The target is a carrier domain-containing protein from Streptomyces, possibly represented here by just one domain. The site comprises two helical stretches and the loop between them, and the binder is an antibody Fv.

Target sequence: MTHNLPEPAADLLRAILEALDIPHPATVGDSEVHARVLADRVMHTVVALHGVLDEGVTRHLGIEWTTAHLRERLAEHPPTGYRTAGIPRPGGERP

Starting design: VH: QVQLVQSGAEVKKPGASVKVSCKASGYLFEFQNLHWVRQAPGQGLEWMGETRPYFDLITYNEKFKGKATMTRDTSTSTAYMELSSLRSEDTAVYYCTILGLRISALNYWGQGTLVTVSS VL: DIVMTQTPLSLSVTPGQPASISCRSSQSLLRSNGNNLLEWYLQKPGQSPKLLIYKASNRFSGVPDRFSGSGSGTDFTLKISRVEAEDVGVYYCFQSLEAPLTFGQGTKLEIK

Predicted complex (target, then binder):
């Protein structure tokens, strides 16, 4: 299954993961900044997805071009400004 | 609540230029798809083009290429449309409007800017 | 370009009576996901246009339920079940499928 995923689609999914899977905050105080940073990155992701998936008034954009564009925008909005905790495995729990 | 506030009415002579502004409320401007629509006196609505700030893309109705130039200033949440080499046929009300991405429709409209071109 | 043709171009209606406006597109507005990218707008006298119906049949928030949209592909209809005085204005259909985005000619609704 995963080996049959076309590379352009796989790359878009990786870019989305990069947008959303950012370091966890160290403290409750850091969680407010983390939430604001994540919300911003979510907006970039949503608009990019509309660029790929929508056909109407928003012109359908090429998936490879849009994936690269999303990464450029995410690099301008790095997941910084808060202290980070130890990083749990994706989808796992911290011991 | 999104609000669009446009610049005031303009009276110009043939051959001049005019720049219409459209200020959007809020800091979501970067993510908005903003359109320009014109309406000549007593006439229907005519789509002029689309600005997609997030993608740095502008799509013009071919009819207005060379006549209209659409720009924006994200820091002030303001879109601009400049009309060059004005002629009497350019007399119209010019609207800015925002596409709501979830509904794929123009659900917020500015109040319109009347541009009058007369000798 | 997709041409949008409205009929009638003018309509005079007694308050309380129904009204119906037709819009035909020169190309199908139906997408593979089942959505028709067709909208209806009302421009009341001296005002900016306002969205009534999107995706052919969905009423926008705050639009009275006496307004309904129907149709698919190339033929669409806006119906007002009971016309009220506040419904006076010009009704436009609009395709949002491909550039240049295009409006119908407009249908002026007046009260008899």
């Amino acid at each position: 299954m995963t080996h049959n995923l076309p590379e352009p689609a796989a790359d878009l999914l990786r870019a989305i993961l990069e947008a959303l899977d950012i370091p966890h905050p160290a403290t409750v105080g850091d969680s407010e900044v983390h939430a604001r940073v994540l919300a911003d990155r979510v907006m970039h992701t949503v608009v990019a997805l509309h660029g790929v998936l929508d056909e109407g008034v928003t012109r359908h954009l090429g998936i490879e071009w849009t994936t690269a564009h999303l990464r450029e925008r995410l690099a301008e909005h790095p997941p910084t400004g808060y202290r980070t905790a130890g990083i749990p495995r994706p989808g796992g729990e911290r011991p | 609540q999104v609000q669009l506030v446009q610049s005031g009415a303009e009276v110009k002579k043939p051959g001049a230029s005019v720049k219409v502004s459209c200020k959007a409320s809020g800091y979501l401007f970067e993510f908005q798809n903003l359109h320009w629509v014109r309406q000549a006196p007593g006439q229907g609505l005519e789509w002029m083009g689309e600005t997609r700030p997030y993608f740095d893309l502008i799509t013009y109705n071919e009819k207005f290429k060379g006549k209209a130039t659409m720009t924006r200033d994200t820091s002030t949440s303001t879109a601009y449309m400049e009309l060059s080499s004005l002629r009497s046929e350019d007399t119209a009300v010019y609207y800015c409007t925002i596409l709501g991405l979830r509904i794929s429709a123009l659900n917020y409209w500015g109040q319109g800017t009347l541009v009058t071109v007369s000798s | 370009d997709i041409v949008m043709t409205q009929t009638p171009l003018s309509l005079s209606v007694t308050p309380g009576q129904p009204a119906s406006i037709s819009c035909r597109s020169s190309q199908s507005l139906l997408r593979s996901n089942g959505n028709n990218l067709l909208e209806w707008y009302l421009q009341k006298p001296g005002q900016s246009p306002k969205l009534l119906i999107y995706k052919a049949s969905n009423r926008f928030s705050g639009v009275p339920d006496r307004f309904s949209g129907s149709g698919s592909g190339t033929d669409f209809t806006l119906k007002i079940s009971r016309v009220e005085a506040e419904d006076v204005g010009v009704y436009y259909c609009f395709q949002s499928l491909e550039a240049p985005l295009t409006f119908g000619q407009g249908t002026k609704l007046e009260i008899k």

Numbering runs sequentially along each chain. Binder residues are labelled heavy or light, and unlabelled residues are the target's. Binding was never measured, so every structure and effect described is a computational prediction.

## Step 1: heavy 31, 52 and 99

Heavy F31Q, R52F and L99D replace, respectively, a ring against Met43, His44 and Val47, a hydrogen bond to the Arg59 backbone, and a contact with Val57. Together they shift predicted binding very unfavorably. No reliable pose emerges. Lost nonpolar contact or the lost bond could be responsible.

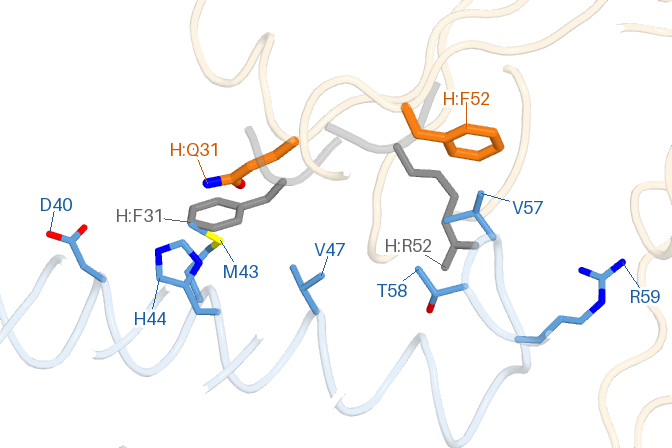
Heavy F31Q and R52F with Met43, His44, Val47 and Arg59, showing old side chains in gray, new ones in orange and target residues in blue. The close-ups each come from a single predicted structure, whose polar contacts are dashed; the text follows the consensus of the predictions, so the two can differ.

## Step 2: heavy 30 and 54

Heavy E30Q alters a residue grazing Arg73, and heavy Y54E removes a ring lying against His44, Val47, Ala48, His69 and Arg73. The predicted verdict is an equivalent binder. Heavy Gln30 makes no steady contact, but heavy Glu54 hydrogen-bonds to His44 and keeps the backbone bonds to His69 and Arg73. Heavy Tyr27 gains a bond to Asp40. These may offset the missing ring.

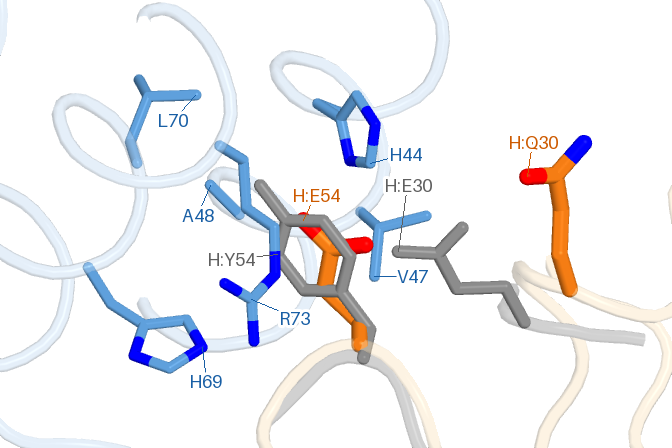
Heavy Y54E and E30Q with His44, Val47, His69 and Arg73.

## Step 3: heavy 57, light 35 and 96

Heavy L57I comes with light N35D and S96T. Heavy Leu57 skims Leu61, light Asn35 has no steady partner, and light Ser96 bonds backbone to backbone with Val57. Predicted affinity rises, and this variant becomes the current lead. Heavy Ile57 settles against Leu61, light Asp35 stays unengaged, and light Thr96 only brushes Gly56. Better nonpolar fit is a plausible cause, though no edit is isolated.

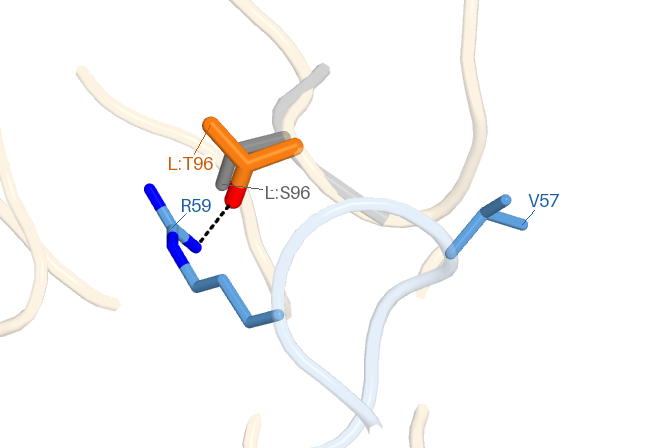
Light S96T with Val57 and Arg59.

## Step 4: light 33 and 96

Light N33E changes a residue without steady contact, and light T96D one that brushes Gly56. With both in place, modelled binding is far weaker than for the current lead. The pose is unresolved, perhaps because the added acids repel the target loop carrying Asp54 and Glu55.

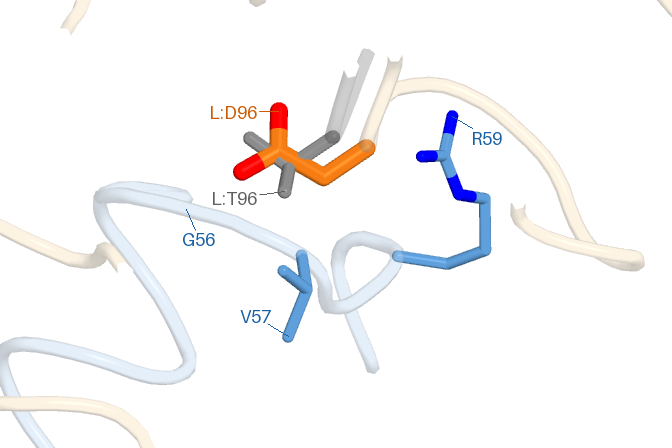
Light T96D with Gly56, Val57 and Arg59.

## Step 5: heavy 57, light 31 and 37

Heavy I57S shortens the side chain against Leu61, while light R31Y and L37F replace residues that rest on and graze Glu55, respectively. Versus the current lead, this variant is predicted to be much the weaker binder. It cannot be placed reliably. Lost contact with Leu61 or crowding by the new rings might explain this.

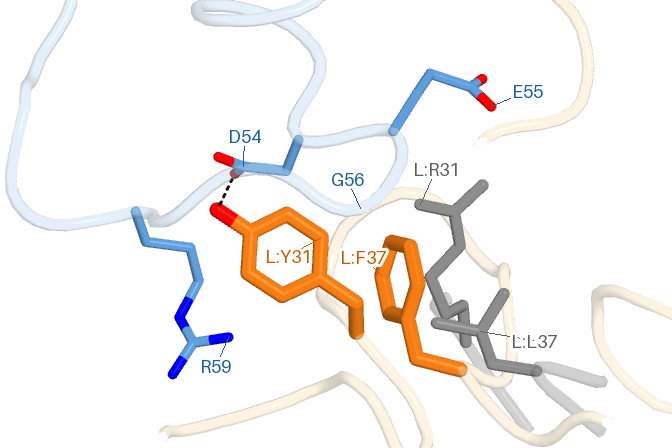
Light R31Y and L37F with Asp54, Glu55 and Gly56.

## Step 6: heavy 55

Heavy F55P removes a ring nestled among Val47, Gly51, Leu61, Trp65 and His69. The expectation is that it greatly weakens binding. No dependable pose remains. Proline probably cannot fill this largely nonpolar pocket and may also distort CDR-H2.

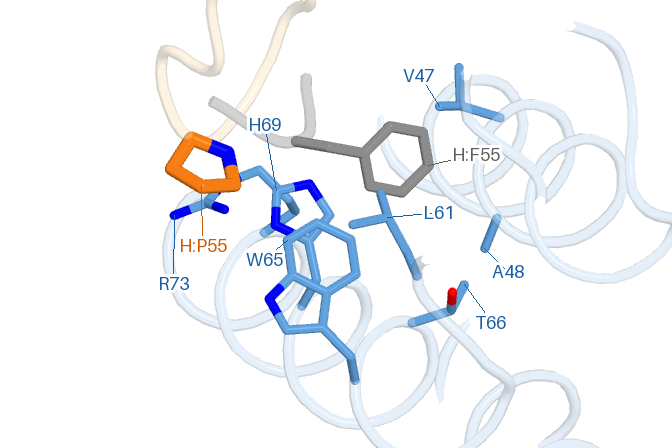
Heavy F55P with Val47, Leu61, Trp65 and His69.

## Step 7: heavy 59 and 104

Heavy T59N and S104Q alter residues that lie against Thr58 and skim Asp54, respectively. The pair shifts computed binding sharply for the worse. The complex is left uncertain. Threonine's branched shape may matter beside Thr58, but the edits cannot be separated.

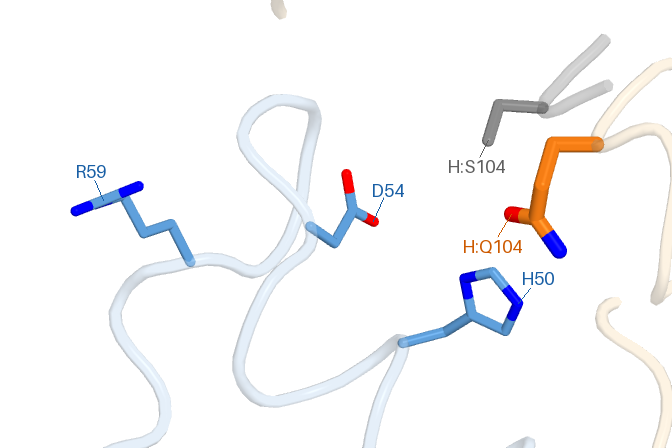
Heavy S104Q with His50, Asp54 and Arg59.

## Step 8: light 97

Light L97Y changes a residue whose backbone hydrogen-bonds to that of Val57. The model's verdict is a comparable binder. Light Tyr97 holds no steady contact, suggesting that this bond is dispensable.

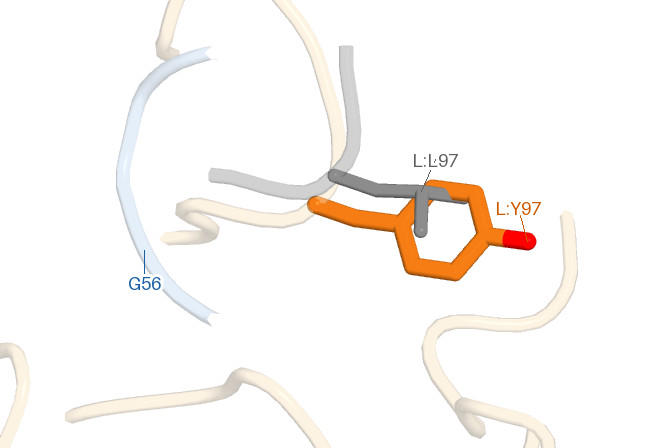
Light L97Y with Gly56.

## Step 9: heavy 31, light 31 and 33

Heavy F31Y modifies the ring against Met43, His44 and Val47, alongside light R31P, at a Glu55 contact, and light N33S, at an unengaged position. Predicted affinity holds steady. Heavy Tyr31 keeps its contacts and bonds to Asp40, light Pro31 still meets Glu55, light Ser33 grazes it, and light Thr96 gains a backbone bond to Val57. Losing the heavy Glu30 salt bridge to Arg73 and the heavy Leu101 contact with His50 may cancel these gains.

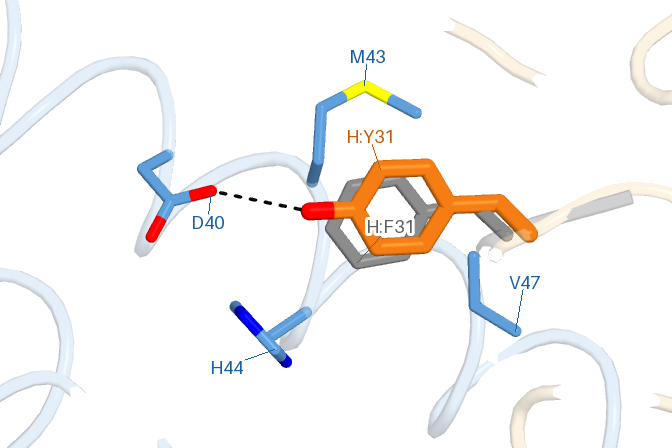
Heavy F31Y with Asp40, Met43, His44 and Val47.

## Step 10: heavy 31 and 101

Heavy F31Y, at the same helical patch, now accompanies heavy L101E, which replaces a leucine against His50. With these in place, predicted binding is weaker than for the current lead. Heavy Glu101 still meets His50, but heavy Tyr31 loses His44. The heavy Glu30 salt bridge and the heavy Tyr54 backbone bonds also disappear. Since step 9 tolerated the tyrosine, the new charge is the likelier cause.

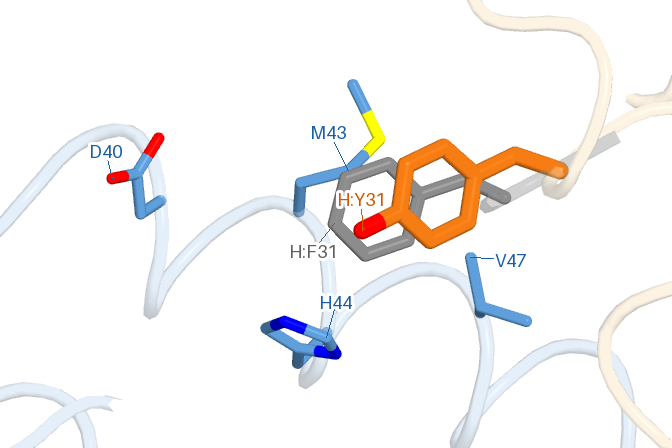
Heavy F31Y with Met43, His44 and Val47.

## Step 11: light 101

Light L101R replaces a leucine in marginal contact with Thr58. Versus the current lead, the variant is predicted to bind far more weakly. No clear pose is found. A long, charged side chain may fit poorly so near Val57 and Thr58.

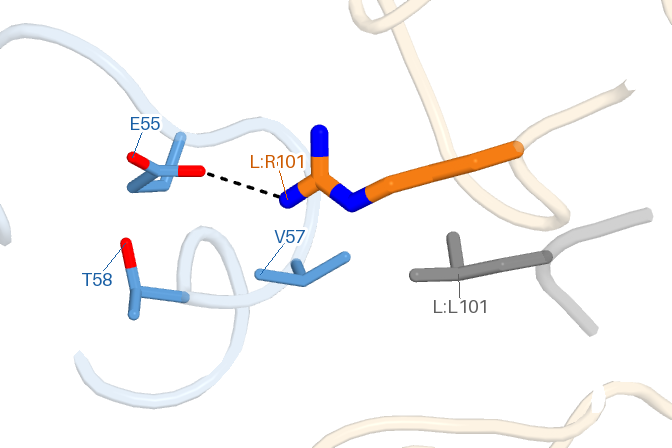
Light L101R with Glu55, Val57 and Thr58.

## Step 12: heavy 50

Heavy E50L removes a carboxylate that touches and hydrogen-bonds to Thr58. This is expected to weaken binding severely. The model yields no trustworthy arrangement, plausibly because leucine denies Thr58 a polar partner.

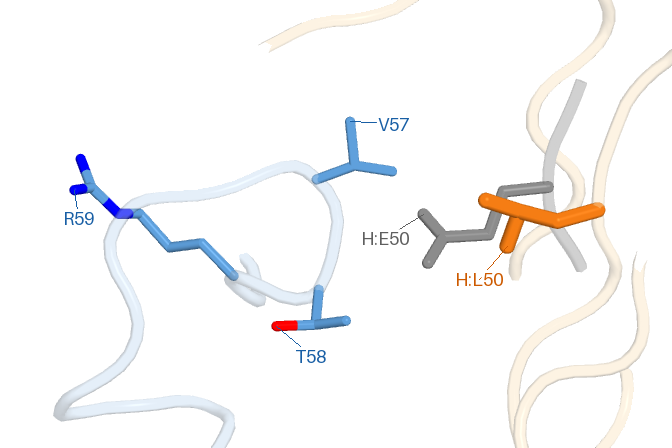
Heavy E50L with Val57, Thr58 and Arg59.

## Step 13: light 37

Light L37H changes a leucine grazing Glu55. It shifts predicted binding unfavorably. Light His37 has no steady contact, and heavy Glu30 loses its Arg73 salt bridge, although heavy Tyr54 gains a bond to the His44 backbone. Leucine may help shape the neighboring binder loops.

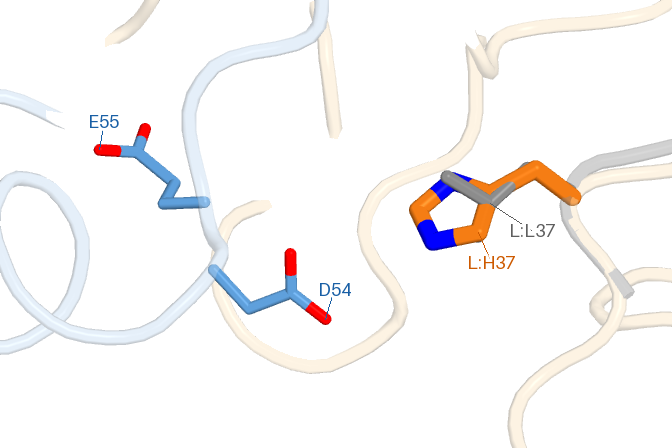
Light L37H with Asp54 and Glu55.

## Step 14: heavy 107

Heavy N107D alters a CDR-H3 residue with no steady target contact. The computed verdict is an improved binder, which becomes the current lead. Heavy Asp107 is equally unengaged, so contacts do not explain the gain.

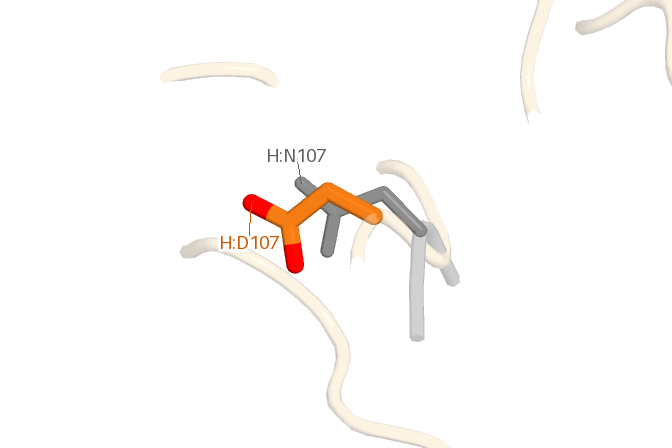
Heavy N107D, with no target residue near enough to draw.

## Step 15: heavy 104, light 31 and 97

Heavy S104K joins light R31L and L97Y. Heavy Ser104 is now unengaged, light Arg31 rests on Glu55, and light Leu97 skims Gly56 and Val57. Modelled affinity stays level. Heavy Lys104 forms a salt bridge with Asp54 and meets Thr58, while both light positions keep their contacts. Heavy Phe55 exchanges Leu61 for His60, possibly offsetting the bridge.

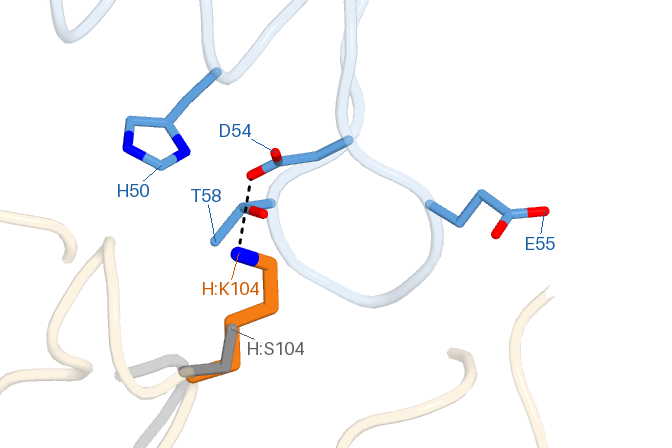
Heavy S104K with His50, Asp54 and Thr58.

## Step 16: heavy 28 and 53

Heavy L28M and P53I replace residues that brush Met43 and Arg73, respectively. With both in place, predicted binding is stronger, and the variant becomes the current lead. Heavy Met28 only grazes Asp40 and heavy Ile53 has no steady partner, but heavy Phe55 now reaches Thr66. Replacing proline may let CDR-H2 settle better, although neither edit is tested alone.

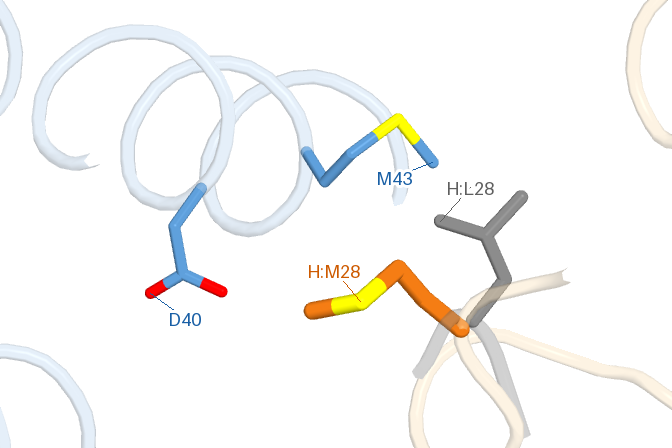
Heavy L28M with Asp40 and Met43.

## Step 17: heavy 104 and light 97

Heavy S104K and light L97Y recur, replacing an unengaged serine and a leucine skimming Glu55, Gly56 and Val57. Versus the current lead, the variant is predicted to bind about equally well. Heavy Lys104 bonds to His50 and pairs with Asp54, light Tyr97 stays peripheral, and light Thr96 gains contact with Val57. The cost of stripping water from charged groups may cancel the bridge's benefit.

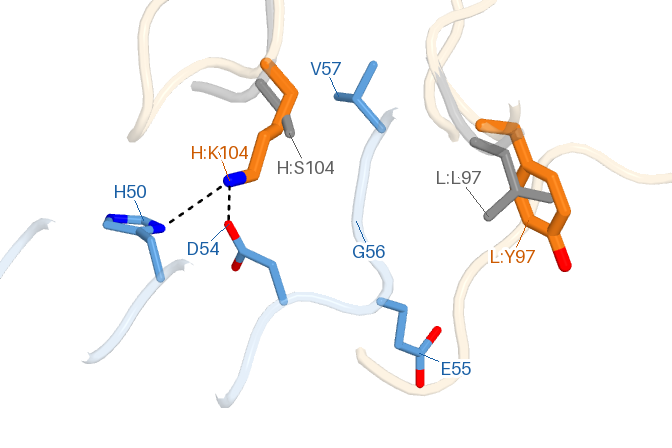
Heavy S104K and light L97Y with His50, Asp54, Gly56 and Val57.

## Step 18: light 31

Light R31L replaces the arginine resting on Glu55. Binding is expected to be essentially unchanged. Leucine preserves the contact, as proline did in step 9, so positive charge seems unnecessary here.

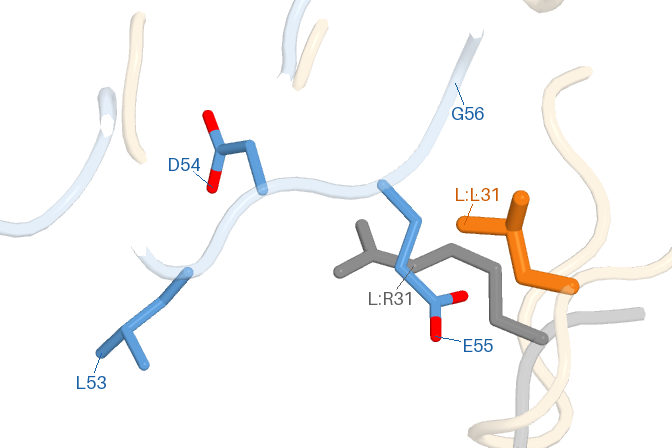
Light R31L with Asp54, Glu55 and Gly56.

## The resulting design

The best design is that of step 16, carrying heavy L28M, P53I, L57I and N107D with light N35D and S96T. Its interface is modelled confidently, and its predicted binding is far better than at the start.

Final design: VH: QVQLVQSGAEVKKPGASVKVSCKASGYMFEFQNLHWVRQAPGQGLEWMGETRIYFDIITYNEKFKGKATMTRDTSTSTAYMELSSLRSEDTAVYYCTILGLRISALDYWGQGTLVTVSS VL: DIVMTQTPLSLSVTPGQPASISCRSSQSLLRSNGDNLLEWYLQKPGQSPKLLIYKASNRFSGVPDRFSGSGSGTDFTLKISRVEAEDVGVYYCFQTLEAPLTFGQGTKLEIK

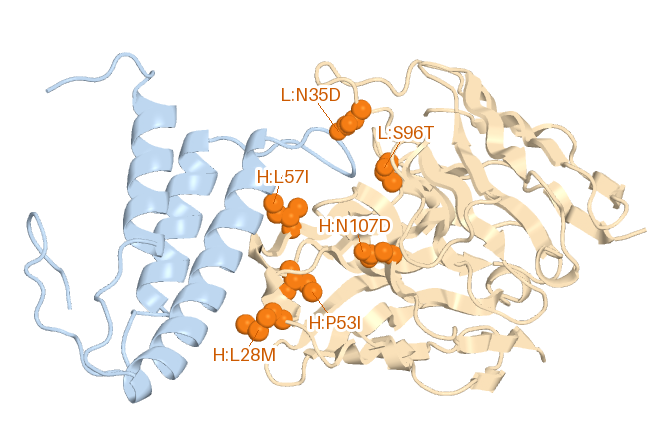
The final complex, with the target pale blue, the binder pale orange and side chains that differ from the start as orange spheres.

Along the target's helices, the predictions favor nonpolar side chains: phenylalanine at heavy 55 between Val47 and Trp65, an aromatic at heavy 31 over Met43, isoleucine at heavy 57 against Leu61, and leucine at heavy 101 beside His50. Heavy 54 bonds to His44 and His69 as either tyrosine or glutamate.

At the target's loop, they favor polar partners for Thr58 and the Arg59 backbone, supplied by heavy Glu50 and Arg52. Leucines at heavy 99 and light 101 flank Val57, whose backbone bonds to light Thr96. Light 31 and 97 tolerate variation, and a salt bridge to Asp54 brings no evident gain.

The predictions argue against proline at heavy 55, leucine at heavy 50, arginine at light 101 and histidine at light 37. Less certainly, since these edits came in groups, they disfavor new acids at heavy 99 and 101 or light 33 and 96.